Nanobody variants against a bacterial BON domain-containing protein

The target is a bacterial BON domain-containing protein: MSQASARDHDRPRWYEIRVQGHLDPRWAPWFDGLSLTRDSDGTTTIHGLVPDQAALHGVLQRVRDVGLPLLAVARVEPDPPDGPTTDPR

The starting nanobody, numbered sequentially like the target: QVQLVESGGGSVQAGGSLRLSCAASGNISSLLVMGWFRQAPGKEREGVAALFLPLGIAYYADSVKGRFTVSLDNAKNTVYLQMNSLKPEDTALYYCAAGVVFNLEQGLRPENYDYWGQGTQVTVSA

Folding the sequences together gives this model.
Amino acid sequence: MSQASARDHDRPRWYEIRVQGHLDPRWAPWFDGLSLTRDSDGTTTIHGLVPDQAALHGVLQRVRDVGLPLLAVARVEPDPPDGPTTDPR
Amino acid sequence: QVQLVESGGGSVQAGGSLRLSCAASGNISSLLVMGWFRQAPGKEREGVAALFLPLGIAYYADSVKGRFTVSLDNAKNTVYLQMNSLKPEDTALYYCAAGVVFNLEQGLRPENYDYWGQGTQVTVSA
Repeated sequence: MSQASARDHDRPRWYEIRVQGHLDPRWAPWFDGLSLTRDSDGTTTIHGLVPDQAALHGVLQRVRDVGLPLLAVARVEPDPPDGPTTDPR
Repeated sequence: QVQLVESGGGSVQAGGSLRLSCAASGNISSLLVMGWFRQAPGKEREGVAALFLPLGIAYYADSVKGRFTVSLDNAKNTVYLQMNSLKPEDTALYYCAAGVVFNLEQGLRPENYDYWGQGTQVTVSA
């Protein structure tokens, strides 16, 4: 979504991108240093902090280029620490 | 906060066409999906079509495939639903929805959508 306003400022956000199949961890530099985790069900999760929407599009294009089916993409935002206020870690 | 505003609903005879629009505003830069749901009287809300925004991948319910097309105008932050060959069973209140979760198998499940419009009525007469 190319919103013309810069109110979001394309701030960094956490994403999880799940693909079908295995990616050797040596592929991590191909994905700008995002973490690659092989899951027990034969899928791979590419995850980490993505600086802006252009970077996210780049990661998704690289997923397409390796030819593995894309299964899911989620923005993973931590909830605000509003409940128990006494846990600083 | 994301606001979604639908427009383009109305009445049409069977076989006709309508185009629905959904304009998104607010903190929309990280949205991953926008889609269309509908609810007919006495029925549960069902997914109609959705668009995975970063790659432009479209999903359709089987009942509308080949007749409806979802598309995006990035410059206006607006998603459209072009509805052709309308049937009386397409009569429903149509909702725009948006979210931050894309899932290939569950892309039309309302649980994956965080933001909802107020709906626009579509009525198709025989």

All structures and effects on binding described here are computed, not measured.

The first variant is Val100Pro, in the nanobody's CDR3. Val100 rests against target Arg75 and hydrogen-bonds to it backbone to backbone. Predicted affinity decreases, so the starting design remains the reference. The binder shifts, Pro100 only grazes the target, and binder Ser30 loses target Arg13 and Arg75. Proline has no backbone NH to donate, which probably makes it a poor partner for a strand.

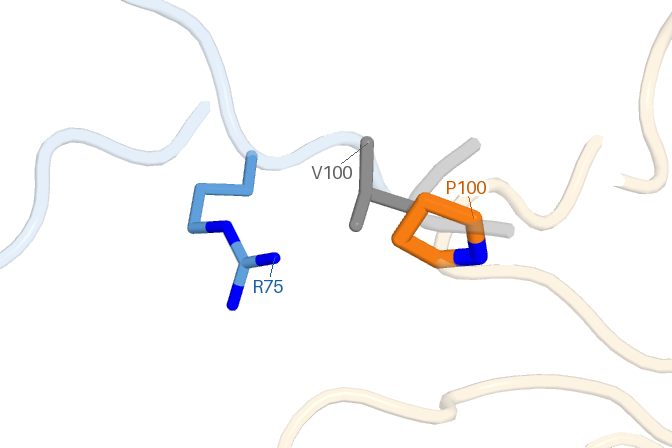
Val100Pro beside target Arg75, with the old side chain gray, the new one orange and target residues blue. These views use one predicted model apiece and draw its polar contacts as dashes; the description keeps to bonds found in a majority of the models.

Ser30Gln + Leu32Trp + Phe52Asp changes CDR1 and CDR2. Ser30 touches target Arg13 and hydrogen-bonds to Arg75, Leu32 lies against target Tyr15, Val73 and Ala74, and Phe52 covers target Leu60, Leu70 and Val73. The result is a large predicted loss, with no reliable binding position. Putting aspartate on a hydrophobic patch is a likely cause, though the other replacements may contribute.

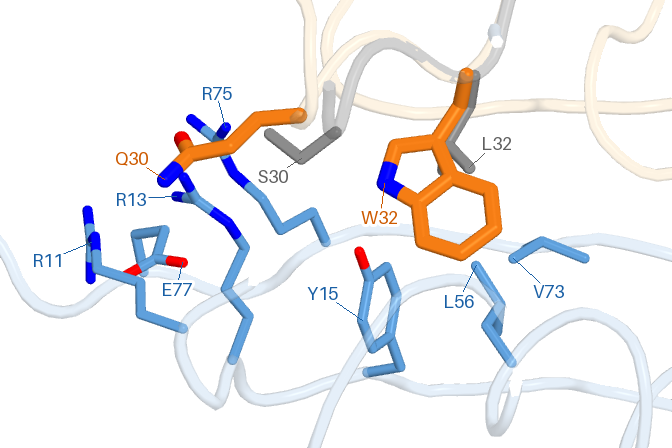
Leu32Trp and Ser30Gln overlaid on the reference pose, near target Arg13, Tyr15, Val73 and Arg75.

Leu32Phe + Asn103Leu enlarges the residue on target Tyr15, Val73 and Ala74, and replaces a CDR3 asparagine that skims target Arg18, Leu71 and Ala72. This gives a predicted loss. Phe32 additionally reaches target Leu56, while Leu103 stays peripheral. Binder Ser30 loses target Arg13 and Arg75, which may outweigh the added packing.

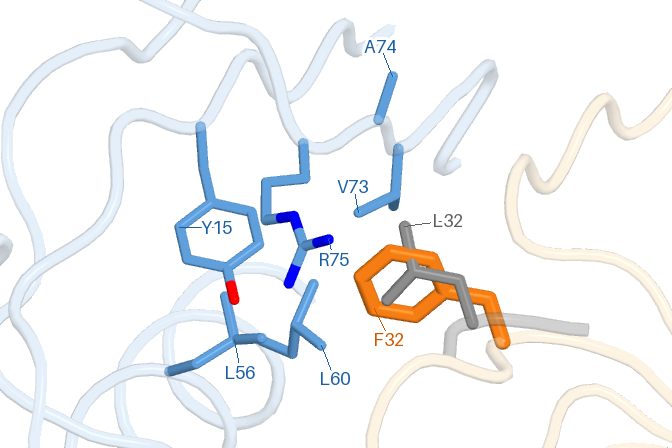
Leu32Phe among target Tyr15, Leu56, Val73 and Ala74.

Val100Gln + Asn103Arg + Leu104Val stays within CDR3. Val100 and Leu104 pair their backbones with target Arg75 and Leu71 respectively, while Asn103 makes little contact. Predicted affinity decreases sharply, and no convincing complex emerges. Changing both ends of the paired segment may unsettle it, but the individual effects cannot be separated.

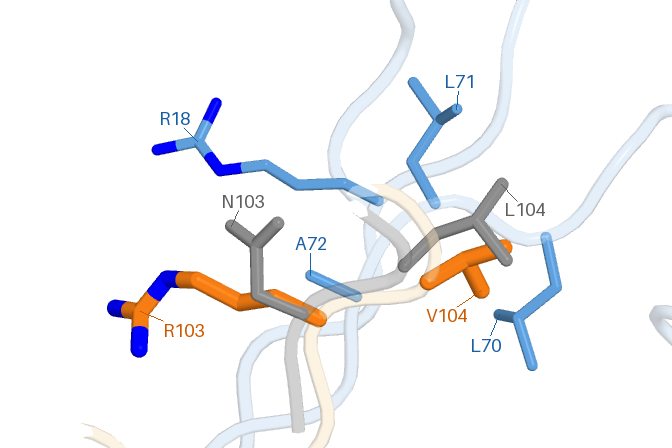
Leu104Val and Asn103Arg near target Arg18, Leu70, Leu71 and Ala72.

Val100Asp + Phe102Ile replaces residues whose backbones bond to target Arg75 and Val73. A large predicted loss follows, and the binder's placement becomes uncertain. Aspartate could in principle pair with arginine, but it favors strand geometry less than valine does, and isoleucine lacks the broad face of a ring. Either could matter.

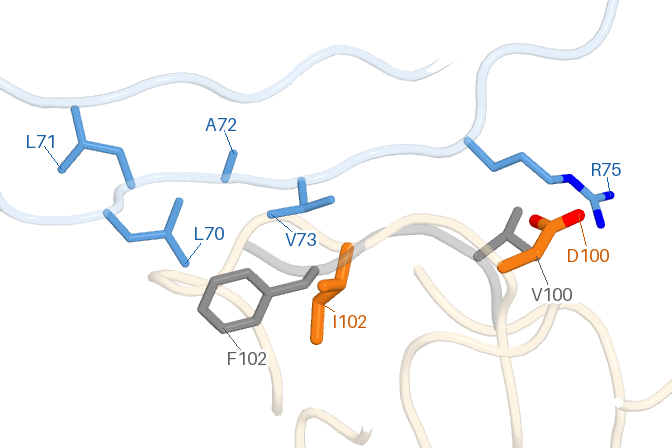
Val100Asp and Phe102Ile overlaid on the reference pose, along target Leu70 to Val73 and Arg75.

In Ser29Ile + Phe52Glu + Leu55Val, the outgoing serine hydrogen-bonds to target Asp8, Phe52 sits on target Leu60, Leu70 and Val73, and Leu55 also touches Leu60. Predicted affinity decreases steeply, leaving no dependable pose. As with aspartate earlier, a charge at position 52 is suspect, although losing the serine hydroxyl and shortening Leu55 could also cost something.

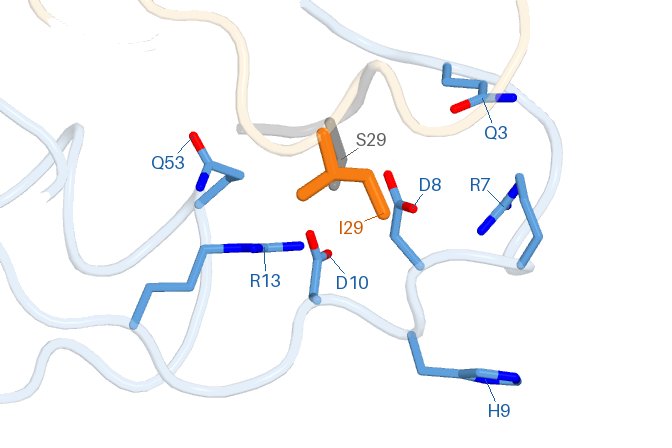
Ser29Ile overlaid on the reference pose, near target Arg7, Asp8, His9 and Asp10.

Leu108Phe alters a CDR3 residue with no persistent target contact. It brings a predicted gain and becomes the reference. Phe108 does not engage the target either, and contacts from binder Pro54 to target His57, Asn74 to target Ser2 and Asn77 to target Met1 disappear. The contacts do not explain the gain; the ring might support the loop's conformation.

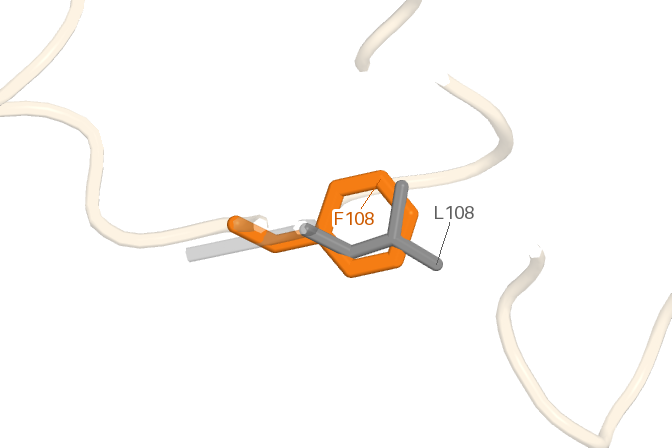
Leu108Phe, with no target residue close enough to be drawn.

Leu32Phe + Asn103Leu now goes onto the Phe108 reference, where Leu32 touches target Tyr15, Val73 and Ala74, and Asn103 brushes target Leu71 and Ala72. Here the predicted loss is large. Phe32 again reaches target Leu56, but binder Ser30 lets go of target Arg13 and Arg75, and binder Val100 loses its backbone bond to Arg75. Accommodating the ring may disturb that end of the interface.

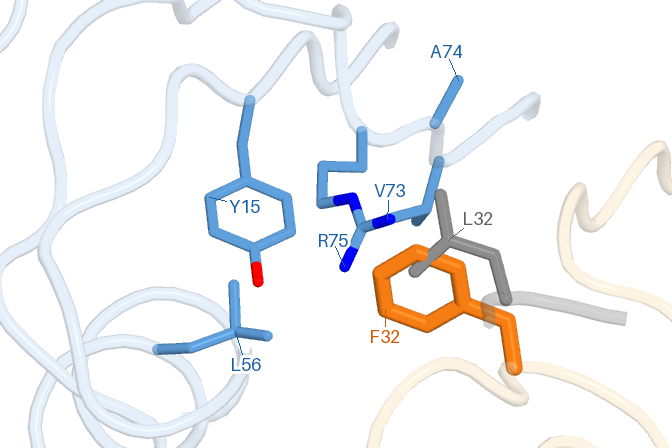
Leu32Phe with target Tyr15, Leu56, Val73, Ala74 and Arg75.

Leu32Phe + Ala58Pro + Asn103Leu takes the same pair, with the same original contacts, and adds a replacement at a CDR2 alanine that has no lasting target contact. Predicted affinity decreases against the reference, though less than with the pair alone. Phe32 packs as before, and the same Ser30 and Val100 interactions vanish. Pro58 makes no steady contact, so any softening of the loss is presumably indirect.

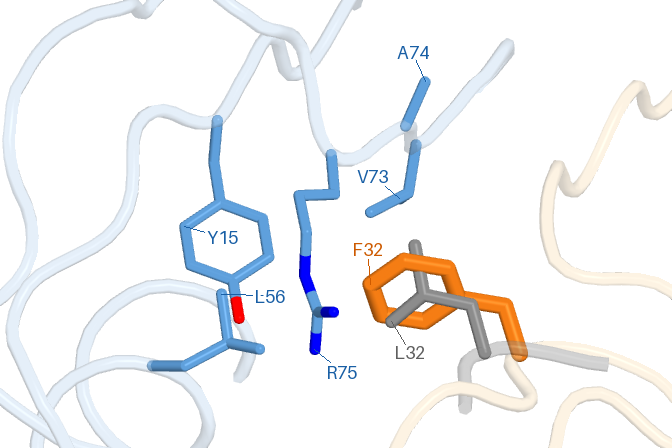
Leu32Phe between target Tyr15, Leu56 and Val73.

Ile28Thr + Asn103Leu + Gly107Ile involves only marginal positions. Ile28 in CDR1 grazes target Asp8, Asn103 grazes target Leu71 and Ala72, and Gly107 has no steady partner. Predicted affinity increases, and all three are carried forward. The new side chains add little contact themselves, but the pose shifts: binder Pro54 meets target His57, Leu55 meets target Gln61, and Phe102 meets target Leu71. Binder Ser30 gives up target Arg13 and Arg75, and Leu32 gives up target Ala74. Replacing a flexible glycine may help organize CDR3, though no replacement can be credited alone.

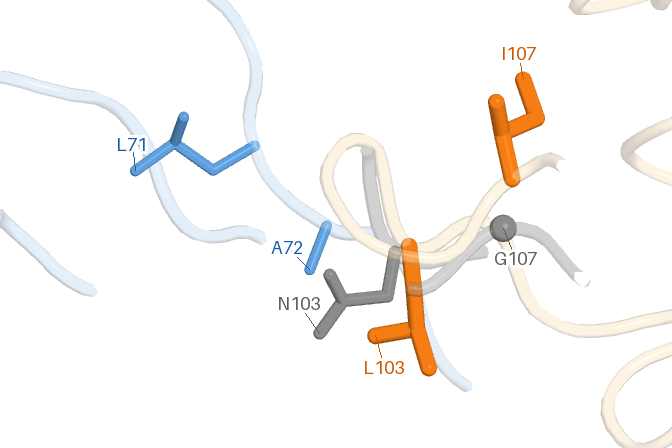
Asn103Leu and Gly107Ile, shown with target Leu71 and Ala72.

Phe102Met replaces a ring that now spans target Leu70, Leu71, Ala72 and Val73, at a position backbone-bonded to Val73. The predicted loss is large. Methionine keeps the backbone bond but packs only against Leu70. Being hydrophobic seems insufficient here, probably because a thin, flexible chain cannot cover the strand as a flat ring does.

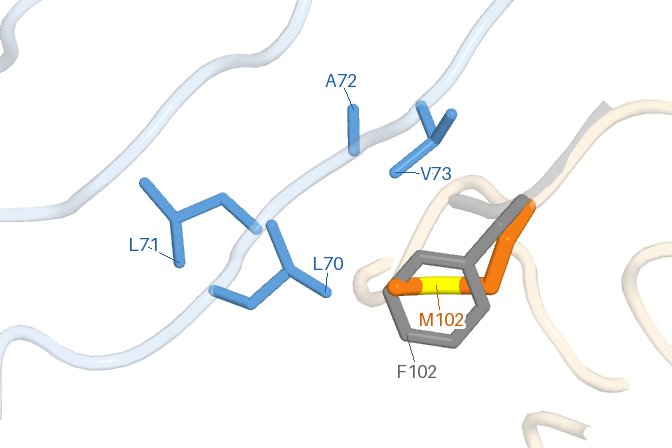
Phe102Met against target Leu70, Leu71, Ala72 and Val73.

Asn27Tyr + Leu32Tyr + Leu104Tyr introduces tyrosines where Asn27 skims target Asp8, Leu32 touches target Val73, and Leu104 both rests on and backbone-bonds to target Leu71. Predicted affinity decreases greatly. The nanobody docks differently, with Tyr32 on target Asp65, Tyr27 making no steady contact, and Tyr104 among target His22, Leu23, Trp27 and Leu68, its backbone bonded to Val66. These new contacts apparently fail to make up for the original strand pairing.

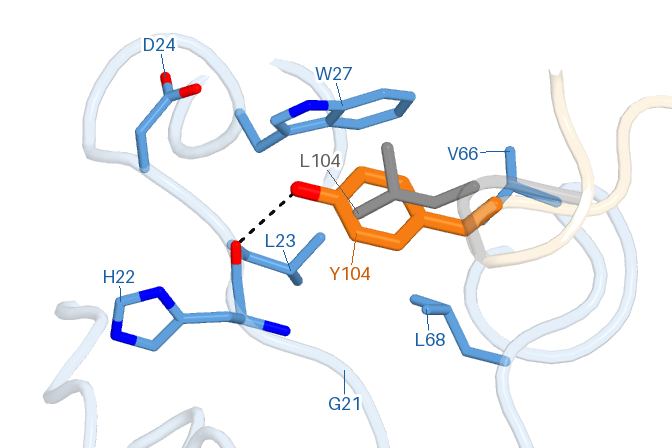
Leu104Tyr near target His22, Leu23, Trp27, Val66 and Leu68, with the reference binder overlaid on the variant's pose.

Phe102Tyr adds a hydroxyl to the ring lying across target Leu70 to Val73. Predicted affinity is essentially unchanged, and the reference keeps phenylalanine. Despite a shift in pose, tyrosine preserves the packing and the Val73 backbone bond, and adds a hydrogen bond to the backbone of Leu70. The ring seems to be what counts, and the new bond may only repay the cost of taking a hydroxyl out of water.

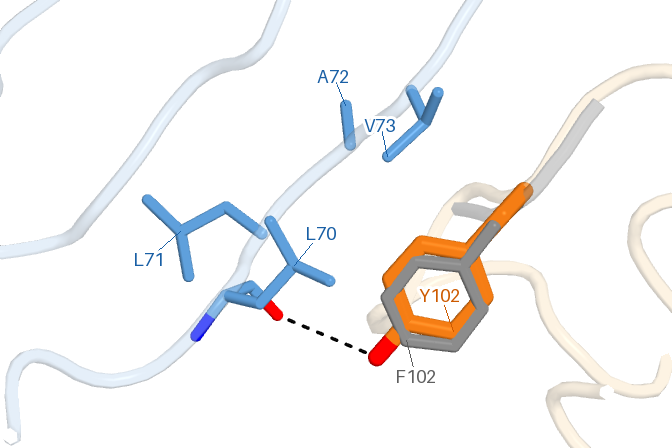
Phe102Tyr beside target Leu70, Leu71, Ala72 and Val73.

Ser29Arg + Leu104Ser replaces a serine now only brushing target Gln53 and the leucine paired with target Leu71. The outcome is a predicted loss. In a shifted pose, Arg29 makes glancing contact with target His9, Asp10 and Gln53. Ser104 retains contact and pairing with Leu71 and adds hydrogen bonds to the backbones of target Leu70 and Leu71. Those bonds may be worth less than leucine's nonpolar bulk, although the arginine could share the blame.

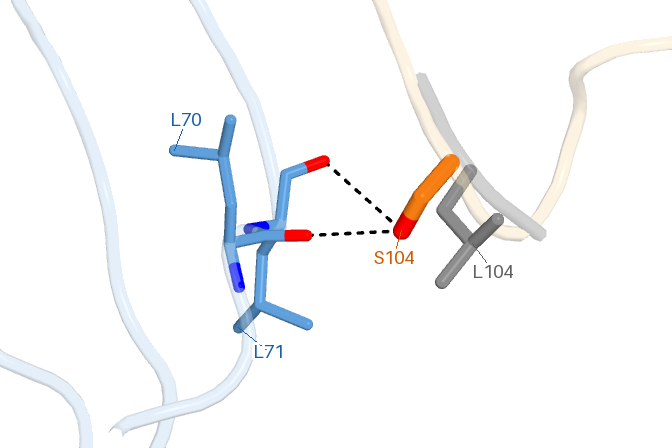
Leu104Ser by target Leu70 and Leu71, with the reference binder overlaid on the variant's pose.

Phe52Trp enlarges the CDR2 ring seated on target Leu60, Leu70 and Val73. Predicted affinity decreases drastically, and the model finds no trustworthy pose. Tryptophan is probably too bulky for this spot between helix and strand. Together with the acidic variants, this suggests that position 52 needs both the right size and a nonpolar surface.

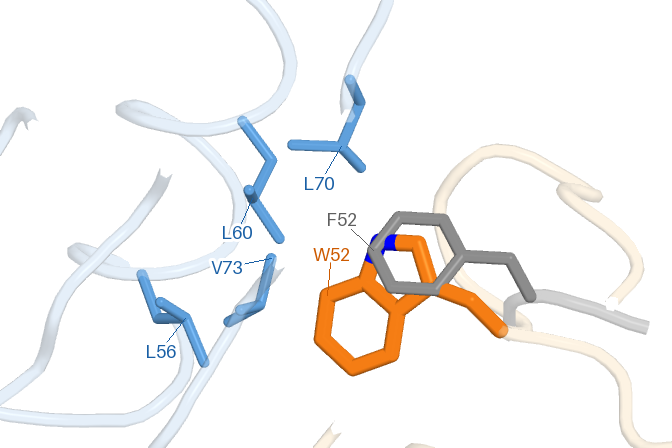
Phe52Trp among target Leu56, Leu60, Leu70 and Val73.

Leu32Phe + Gln106Arg comes at a point where Leu32 packs only against target Val73, and Gln106 in CDR3 has no regular contact. The pair yields a predicted gain and becomes the reference. Phe32 reaches target Tyr15, Leu56, Val73 and Ala74, while Arg106 finds no steady partner. The pose shifts, and binder Pro54 trades packing on target His57 for a hydrogen bond through its own backbone. The Ser30 contacts lost in earlier Phe32 variants are already gone, so the ring may now add packing without that cost. An indirect contribution from Arg106 remains possible.

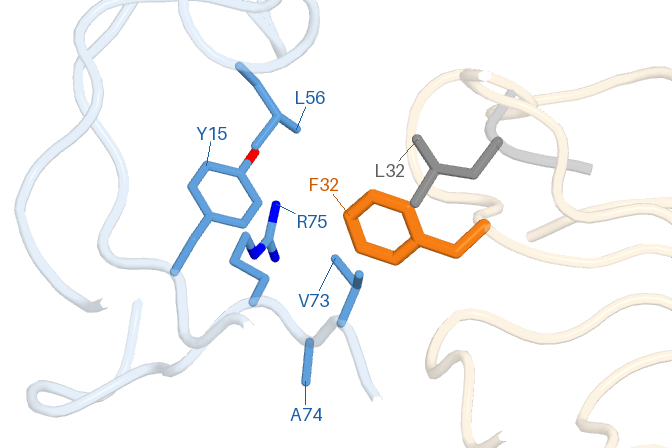
Leu32Phe facing target Tyr15, Leu56, Val73 and Ala74.

Phe32Leu + Ile107Gly restores starting residues in place of the ring on target Tyr15, Leu56, Val73 and Ala74, and of an isoleucine without steady target contact. A large predicted loss results, with no well-defined complex. Reduced packing and a looser CDR3 are both plausible reasons. Since the starting design docks with both residues, their effect seems to depend on the surrounding sequence.

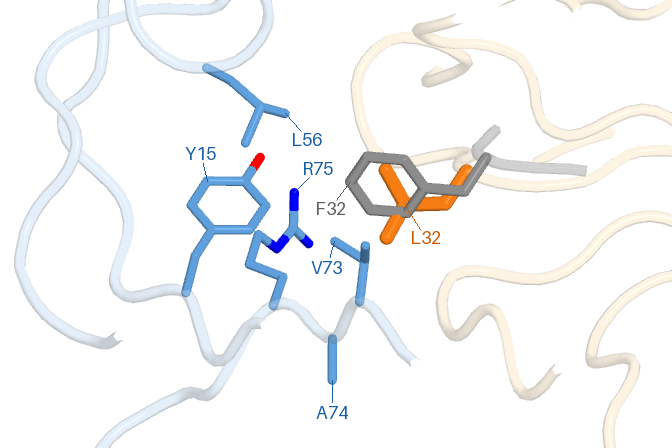
Phe32Leu near target Tyr15, Leu56, Val73 and Ala74.

Leu55Met + Leu103Met + Leu104Tyr exchanges three leucines. Leu55 lies along target Leu60, Gln61 and Arg64, Leu103 skims target Leu71 and Ala72, and Leu104 pairs with Leu71. Predicted affinity decreases. Each new residue keeps its predecessor's partners, so the contacts offer no explanation, though methionine's extra flexibility might carry a cost.

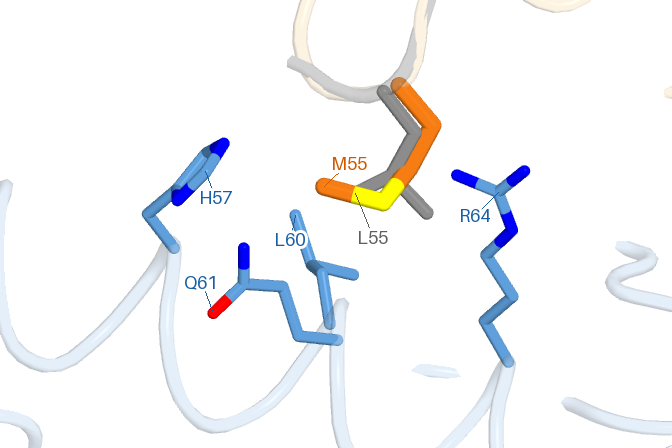
Leu55Met beside target His57, Leu60, Gln61 and Arg64.

Phe102Leu + Leu103Asn removes the ring spanning target Leu70 to Val73 and restores asparagine where leucine brushes target Leu71 and Ala72. This produces a large predicted loss. Leu102 keeps the Val73 backbone bond but no longer packs against Leu71, Asn103 stays peripheral, and binder Pro54 loses its bond to target His57. The methionine result points to the missing ring as the likelier cause.

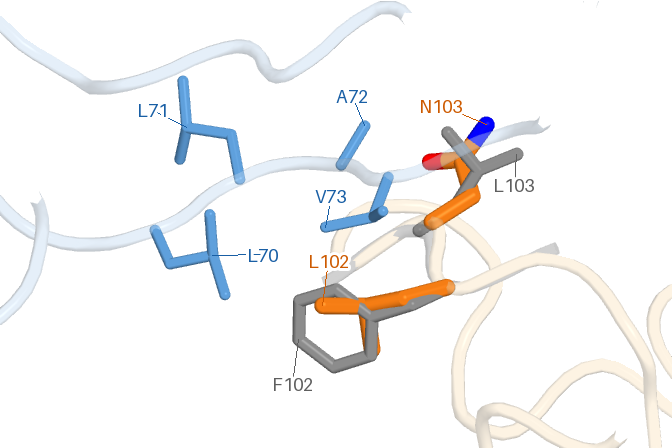
Phe102Leu and Leu103Asn along target Leu70, Leu71, Ala72 and Val73.

The best design overall carries Ile28Thr + Leu32Phe + Asn103Leu + Gln106Arg + Gly107Ile + Leu108Phe, with a confidently modelled interface and a large predicted gain over the start.

Its sequence is: QVQLVESGGGSVQAGGSLRLSCAASGNTSSLFVMGWFRQAPGKEREGVAALFLPLGIAYYADSVKGRFTVSLDNAKNTVYLQMNSLKPEDTALYYCAAGVVFLLERIFRPENYDYWGQGTQVTVSA

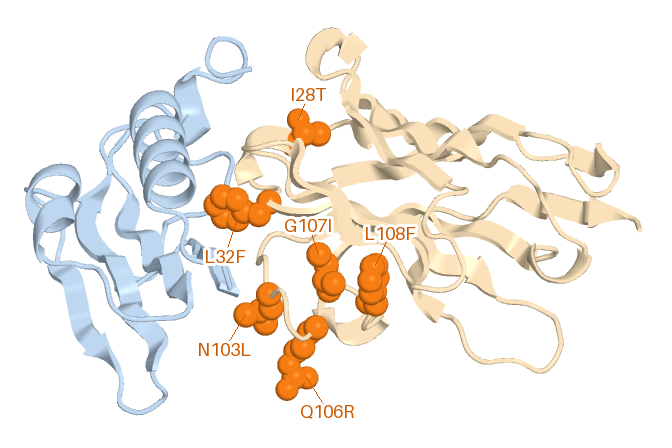
The final complex, with the target pale blue, the binder pale orange and side chains that differ from the start as orange spheres.

The predictions favor a binder that pairs with the target's Leu71 to Ala74 strand and covers the hydrophobic surface between it and the neighboring helix. In CDR3, the backbones of binder residues 102 and 104 bond to target Val73 and Leu71, while Val101 touches target Ala74. Position 102 wants phenylalanine or tyrosine, and leucine is the best-supported choice at 104.

In CDR2, the predictions favor Phe52 on target Leu60, Leu70 and Val73, with Pro54 and Leu55 along the target helix from His57 to Arg64. In CDR1, Phe32 links target Tyr15, Leu56, Val73 and Ala74, but appears in an improved variant only after the pose has shifted. Binder positions 106 to 108 make no steady contact, yet changes there accompany every predicted gain, perhaps by shaping the loop.

The replacements to avoid, on these predictions, are proline at 100, tryptophan at 52 and methionine at 102. Acidic residues at 52, other aliphatic residues at 102 and serine at 104 also look unfavorable, though they appear only in combinations. Extra hydrogen bonds alone bring no predicted gain in these variants, so well-fitted nonpolar packing around the paired strand looks like the better priority.